# A helical minibinder on a tetracycline repressor-like domain

The surface this binder covers is built mostly from helices, with a little loop at its edges. It mixes nonpolar patches of leucine, isoleucine, methionine and phenylalanine with charged side chains, many of them arginines. It belongs to the target, a tetracycline repressor-like C-terminal domain-containing protein.

Target sequence: MCGGDTALVYAVGHAALQDPDLLQALRAALIEHEVKTIQAMVRRGVERGEVAADNPAVEFVPTQLIGAMRVRHLLEGRFADRDYLTRFLEASVFPALGLAP

The binder has 73 residues and lays two helices against this surface.

Starting binder sequence: MDEEDEDEFEELIRLIYDGWLRDARKFIDFLIRMAKDADPETREKLRRMIEMVREWAEQFEILIDIVLERDRQ

All structures and binding outcomes here are computed predictions, not measurements. Each trial makes one or two mutations in the working design, meaning the best design so far, and is judged against it.

## The first helix and the ends of the binder

Problem 1. What happens when binder Tyr replaces Trp20 and Leu replaces Phe30?

Solution. Trp20 to Tyr with Phe30 to Leu is expected to make little difference. Binder Trp20 rests against target Leu30, His33 and Glu34, forming hydrogen bonds to Glu34 and the backbone of Leu30. Tyrosine keeps all of this except the backbone bond, which suggests that another aromatic ring with a hydrogen bond donor can fill the role. Binder Phe30 has no lasting contact with the target, and its replacement only grazes target Leu22. Neither mutation is carried forward.

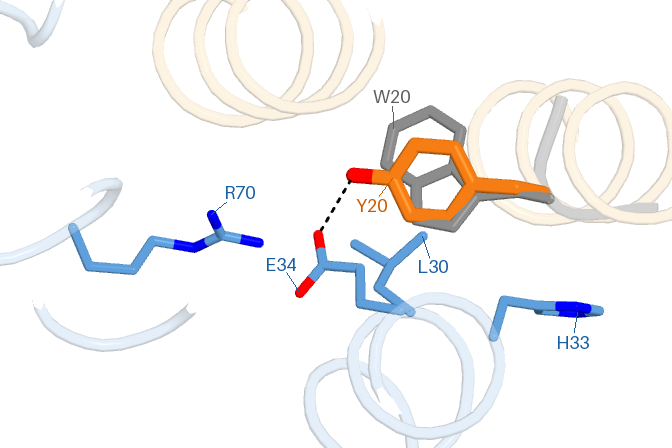
Binder Trp20 to Tyr, with the old side chain in gray, the new one in orange, and target Leu30, His33, Glu34 and Arg70 in blue. Here and below, any dashes link polar atoms that lie close in one sampled model; a bond that most other predictions lack is treated as absent in the text.

Problem 2. How does the binder fare with Glu55 to Asp and Asp71 to Pro?

Solution. This pair is expected to hurt. Binder position 55 touches target Phe79 with either side chain. Binder Asp71, however, forms salt bridges with target Arg44 and Arg48, plus a hydrogen bond from its backbone to Arg48, and proline keeps none of them. Binder Glu6 picks up salt bridges to both arginines, apparently without making up the difference. Losing Asp71 is the likelier cause, though the mutations are not tested separately. Both are dropped.

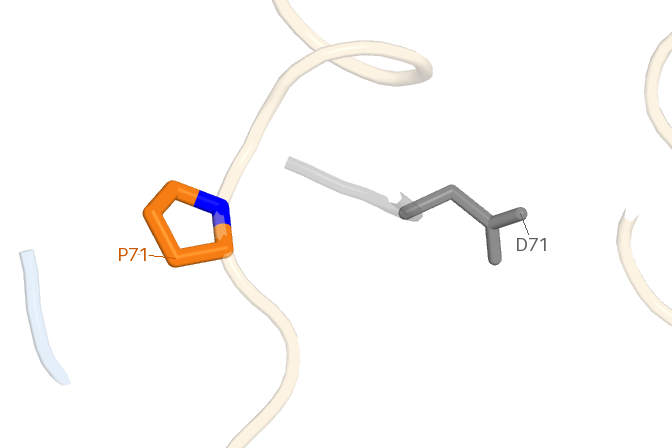
Binder Asp71 to Pro, with the old binder laid onto the new pose and no target residue near enough to draw.

Problem 3. What does Phe9 to Leu do in the binder's first helix?

Solution. It is expected to hurt badly. Binder Phe9 lies against target Ala40, Met41 and Arg44, and with leucine there the binder can no longer be placed on the target with confidence. Leucine is also nonpolar, so this patch seems to need the size or flat face of the ring. Phe9 stays.

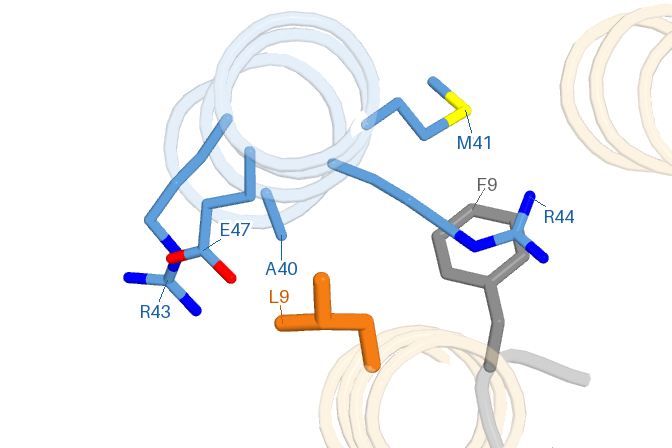
Binder Phe9 to Leu beside target Ala40, Met41, Arg43, Arg44 and Glu47.

Problem 4. Does Met1 to Ser, at the binder's amino terminus, change anything?

Solution. The mutation is expected neither to help nor to hurt. Binder Met1 sits in a loop and leans on target Arg48, whereas serine finds no stable partner. Binder Leu63 also loses touch with target Met41. Both contacts appear dispensable, and the working design is unchanged.

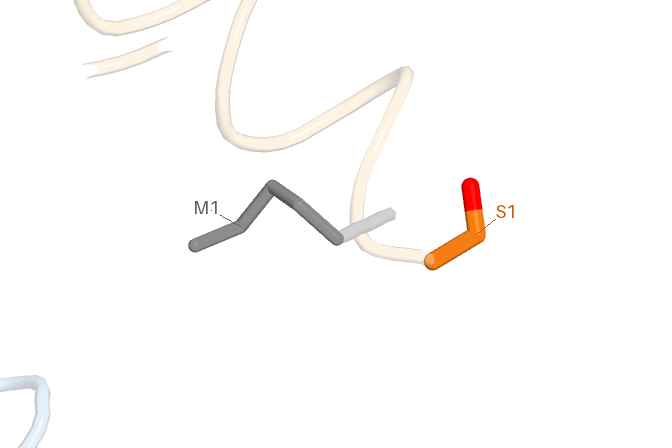
Binder Met1 to Ser, with the old binder overlaid on the new pose and no target residue within drawing range.

Problem 5. What follows from Trp20 to Ile together with Asp65 to Glu in the binder?

Solution. Together they are expected to hurt a great deal, and no reliable pose emerges. Isoleucine has neither the broad ring that binder Trp20 sets against target Leu30, His33 and Glu34 nor a side-chain donor for Glu34. Binder Asp65 only brushes target Arg82. Since the tyrosine variant is tolerated, losing the ring and donor is a plausible explanation, although Glu65 may contribute. Neither mutation is kept.

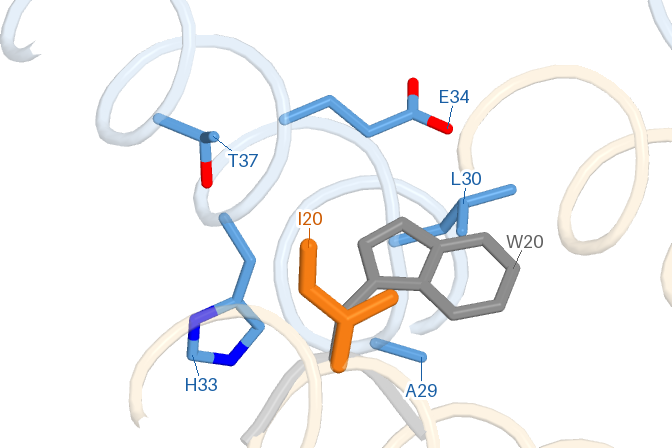
Binder Trp20 to Ile among target Ala29, Leu30, His33, Glu34 and Thr37.

## The target's nonpolar patches and their neighbouring arginines

Problem 6. In the binder's second helix, what is the effect of Ile66 to Asn?

Solution. Asparagine is expected to hurt severely. Binder Ile66 nestles against target Arg82 and Leu89, while the variant has no dependable placement. A polar amide probably gives up water here without finding good hydrogen bond partners in return. The working design keeps Ile66.

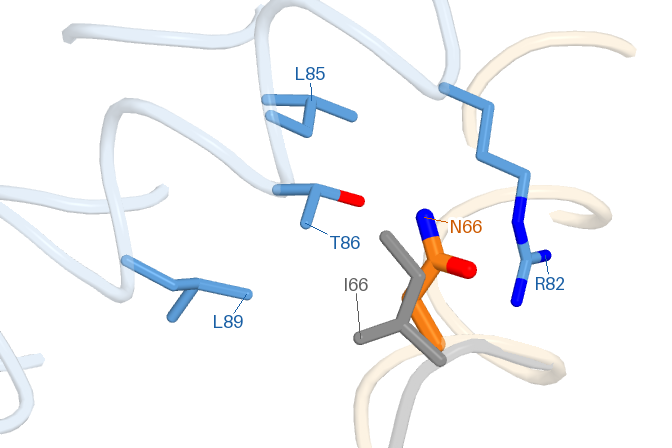
Binder Ile66 to Asn, laid onto the earlier pose, with target Arg82, Leu85, Thr86 and Leu89.

Problem 7. How does the design respond to binder Ile13 to Trp?

Solution. This mutation is expected to hurt greatly. Binder Ile13 sits against target Thr37, and with tryptophan the arrangement of the complex becomes uncertain. There are no trustworthy new contacts to inspect, but the much larger side chain may not fit between the helices. It is discarded.

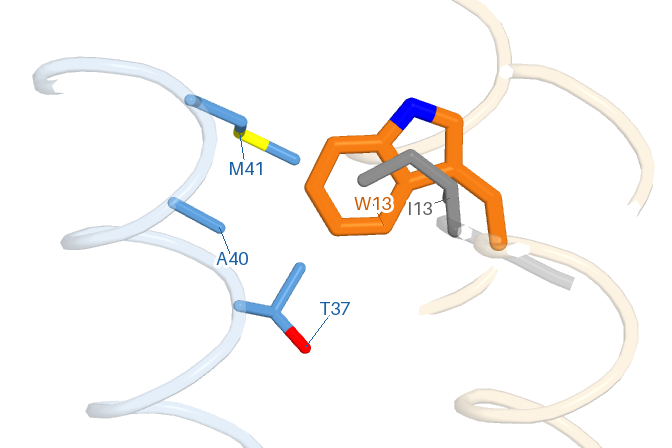
Binder Ile13 to Trp facing target Thr37, Ala40 and Met41.

Problem 8. What comes of binder Ile66 to Glu?

Solution. Glutamate is expected to hurt sharply. It could in principle pair with target Arg82, yet the prediction settles on no convincing complex. Binder Ile66 also touches target Leu89, and placing a charge against that nonpolar side chain probably costs more than a salt bridge could repay. Isoleucine remains.

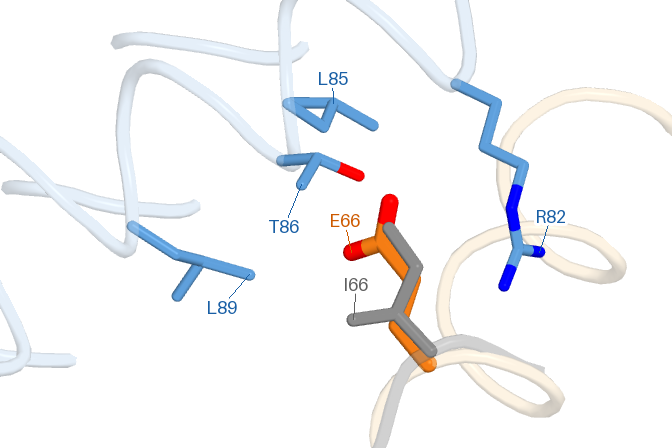
Binder Ile66 to Glu, superimposed on the earlier pose near target Arg82, Leu85, Thr86 and Leu89.

Problem 9. What do Asp5 to Pro and Arg33 to Glu do in the binder's first helix?

Solution. They are expected to hurt. Binder Asp5 makes glancing contact with target Arg44, which proline loses, and binder position 33 has no regular target partner before or after. Elsewhere, binder Leu63 loses contact with target Met41 and Leu65, while binder Gln59 gains contact with target Phe79. The lost nonpolar packing may matter, but it cannot be assigned to either mutation. Both are left behind.

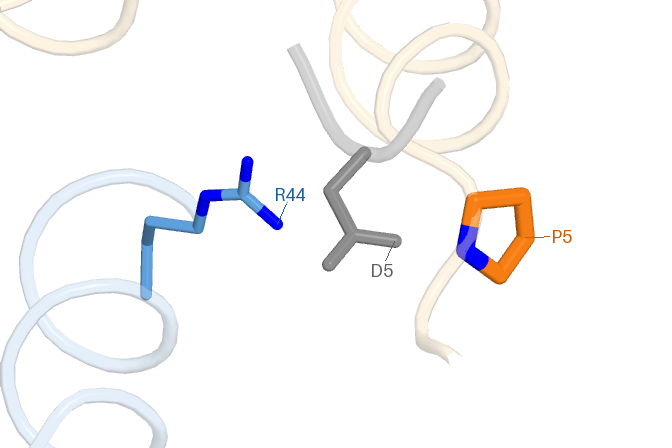
Binder Asp5 to Pro near target Arg44.

Problem 10. What is the result of binder Ile66 to Lys?

Solution. Lysine is expected to hurt heavily, leaving the binder without a credible pose. Where isoleucine meets target Arg82 and Leu89, lysine would put a positive charge beside both a like charge and a nonpolar group. Neutral polar, negative and positive side chains have now all fared poorly here, which points to a need for nonpolar character. The mutation is not adopted.

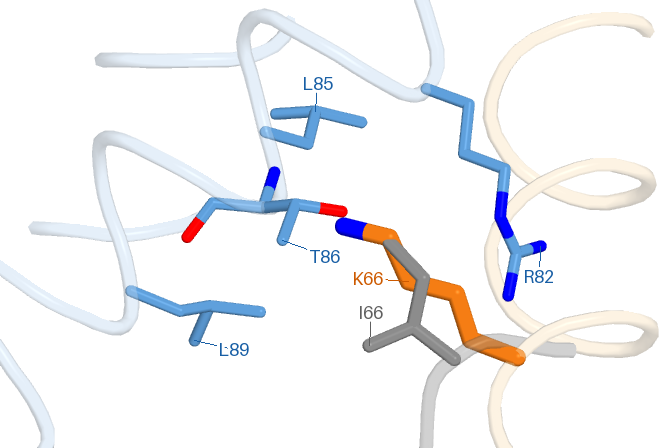
Binder Ile66 to Lys, placed on the earlier pose alongside target Arg82, Leu85, Thr86 and Leu89.

Problem 11. How does the binder fare with Gln59 to Glu and Ile66 to Leu?

Solution. This pair is expected to help. Binder Gln59 touches target Met69 and forms a hydrogen bond to its backbone. Glu59 gives up that bond but forms a salt bridge with target Arg70 and a hydrogen bond to the backbone of target Ala80, while touching Met69, Phe79 and Ala80. Binder Leu66 retains the contacts with target Arg82 and Leu89 and adds Leu85, although binder Leu63 loses target Met41 and Met69.

Both mutations make chemical sense: one pairs opposite charges, and the other reshapes a nonpolar side chain to reach more of a leucine patch. Either or both could account for the gain. Glu59 and Leu66 enter the working design.

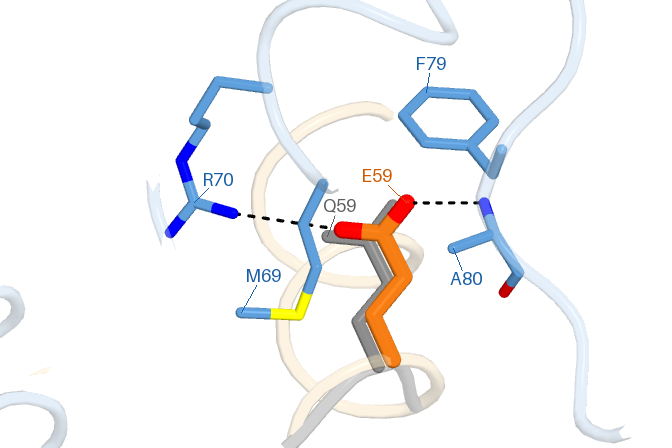
Binder Gln59 to Glu with target Met69, Arg70, Phe79 and Ala80.

Problem 12. Near the start of the binder's first helix, what does Glu6 to Arg do?

Solution. Arginine is expected to help. Binder Glu6 only skims target Arg44 and Arg48, and Arg6 brings a like charge close to Arg48, so the local contacts do not explain the result. Farther away, binder Met49 takes over from binder Phe27 in touching target Leu23, and binder Glu59 loses contact with target Met69. A small resettling of the binder might be involved. Arg6 joins the working design.

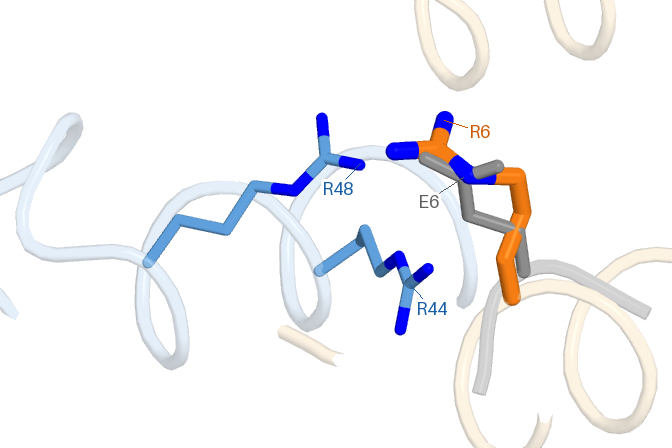
Binder Glu6 to Arg next to target Arg44 and Arg48.

Problem 13. What happens with binder Phe9 to Asp?

Solution. The change is expected to hurt badly. In the working design, the ring of Phe9 covers target Ala40 and Arg44, and with aspartate no pose can be trusted. The chance of a salt bridge to Arg44 seems a poor substitute for that broad contact. Like the leucine trial, this suggests a need for the ring, and Phe9 is retained.

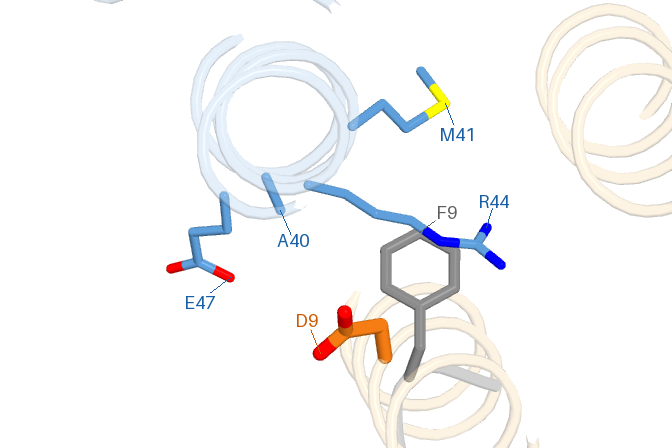
Binder Phe9 to Asp beside target Ala40, Met41, Arg44 and Glu47.

## Around target Phe79, His33 and Arg82

Problem 14. What is the effect of Met52 to Asn in the binder's second helix?

Solution. It is expected to hurt a great deal. Binder Met52 lies against target Phe79, but with asparagine the binder shifts and the new side chain just grazes target Leu8. Binder Trp20 loses its hydrogen bond to target Glu34, and binder Met1 and Ile13 part from target Arg48 and Thr37, respectively. Binder Phe30 gains a contact with target Leu22. Methionine's flexible nonpolar chain probably suits the Phe79 ring better than a short amide does, and it stays.

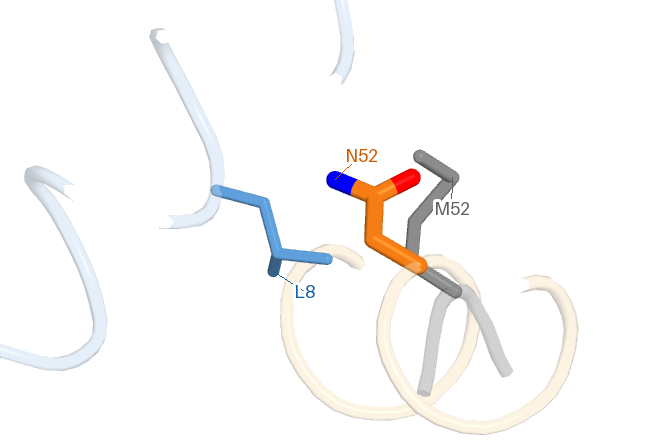
Binder Met52 to Asn near target Leu8, with the old binder laid onto the new pose.

Problem 15. What follows from binder Asp23 to Arg combined with Lys45 to Asp?

Solution. The combination is expected to hurt severely. Binder Asp23 forms a hydrogen bond with target His33, whereas Arg23 merely rests against Ala29 and His33. Binder position 45 has no persistent target contact in either form. Binder Met34, Leu46 and Met49 also lose their respective contacts with target Gly13, Leu17 and Leu23, although binder Glu59 regains target Met69. The missing hydrogen bond and the loosened packing could both contribute, and neither mutation is kept.

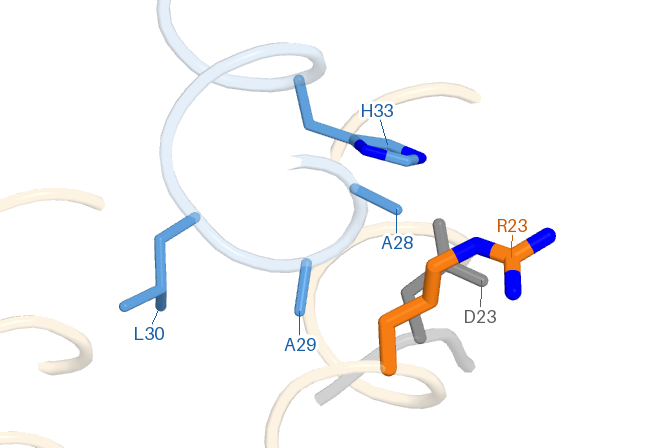
Binder Asp23 to Arg with target Ala28, Ala29, Leu30 and His33.

Problem 16. What does binder Asp23 to Arg do by itself?

Solution. Alone, it is also expected to hurt severely. Arg23 forms a salt bridge with target Glu32, bonds to the backbone of target Ala29 and touches target Leu30. Yet the bond to target His33 is gone, binder Trp20 loses its packing against target Glu34, and binder Trp56 parts from target Arg70. The new polar contacts are apparently worth less than those they displace. Asp23 remains.

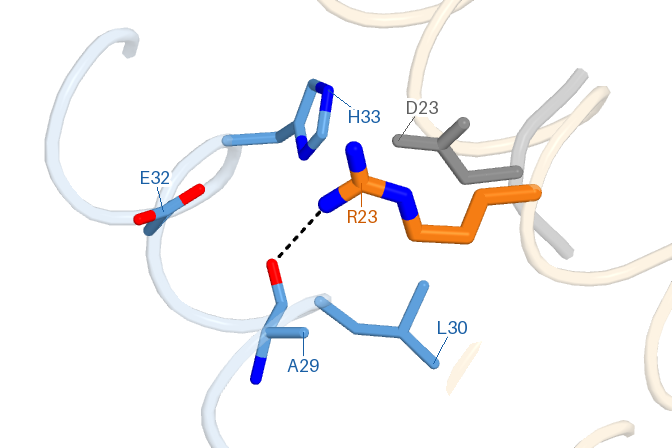
Binder Asp23 to Arg among target Ala29, Leu30, Glu32 and His33.

Problem 17. How does the design respond to binder Glu69 to Tyr?

Solution. Tyrosine is expected to hurt greatly. Binder Glu69 forms a salt bridge with target Arg82, and the variant cannot be positioned with any certainty. Losing the charge is a likely reason, though the ring's bulk may also interfere. The working design keeps Glu69.

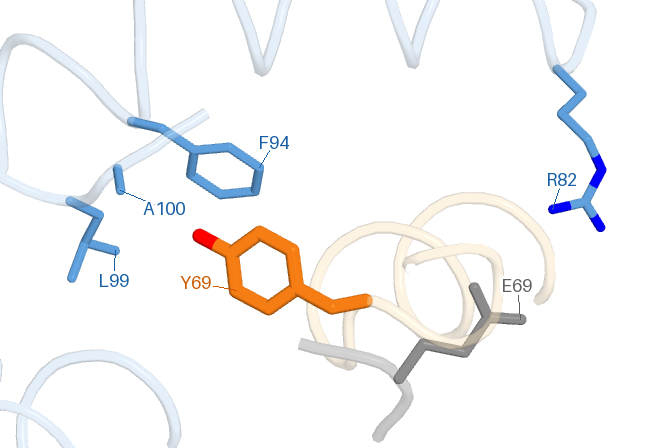
Binder Glu69 to Tyr near target Arg82, Phe94, Leu99 and Ala100.

Problem 18. What happens when binder Asp23 to Arg and Met52 to Asn are made together?

Solution. The pair is expected to hurt, though less than either mutation alone. Binder Arg23 trades the hydrogen bond with target His33 for one to the backbone of Ala29 and a salt bridge with Glu32, while touching Ala29 and His33. Binder Asn52 keeps only faint contact with target Phe79, and binder Ile64 loses target Thr37. These contacts do not explain why the damage is milder, but the predicted effects clearly do not add up simply. Both mutations are dropped.

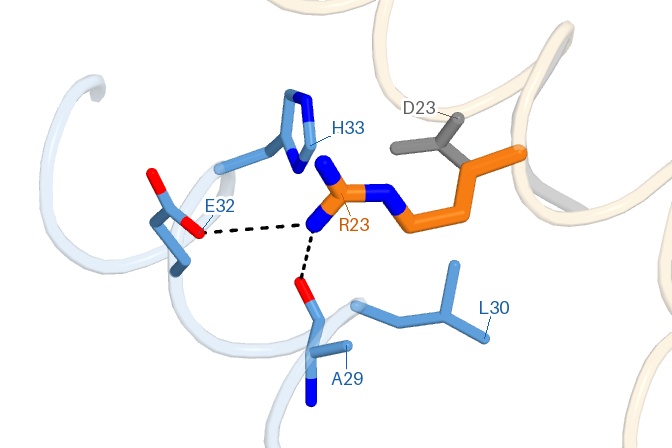
Binder Asp23 to Arg facing target Ala29, Leu30, Glu32 and His33.

## The interface as a whole

The best design overall is the working design from trial 12, carrying Glu6 to Arg, Gln59 to Glu and Ile66 to Leu. Together these mutations are expected to help greatly relative to the start, and the interface is predicted with confidence.

Final binder sequence: MDEEDRDEFEELIRLIYDGWLRDARKFIDFLIRMAKDADPETREKLRRMIEMVREWAEEFEILIDLVLERDRQ

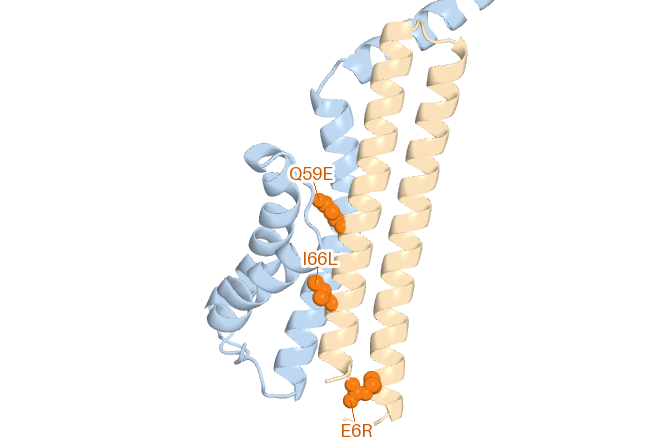
The whole final complex, with the target in pale blue, the binder in pale orange and the side chains that differ from the start as orange spheres.

On the binder's first helix, the predictions favor a phenylalanine ring at position 9 against target Ala40 and Arg44, and a compact nonpolar side chain at 13 against target Thr37. Binder position 20 appears to suit an aromatic residue that can donate a hydrogen bond to target Glu34, and position 23 suits aspartate facing target His33. Arginine is favored over glutamate at binder position 6, for reasons the contacts leave open.

On the second helix, they favor nonpolar packing from binder Met52 onto target Phe79, and from binder Leu66 onto target Arg82, Leu85 and Leu89. Acidic side chains at binder positions 59, 69 and 71 meet target Arg70, Arg82 and the Arg44 and Arg48 pair, respectively. The evidence for Glu59, for Asp71 and for leucine over isoleucine at 66 comes from paired mutations, so it is less direct.

In the binder, the predictions argue against polar or charged residues at 66, losing the ring at 9, tryptophan's bulk at 13, arginine at 23, a short amide at 52 and tyrosine at 69. Less directly, they disfavor isoleucine at 20 and proline at 5 or 71. Overall, they favor a binder that keeps the target's nonpolar patches covered and pairs acids with the surrounding arginines without giving up that packing.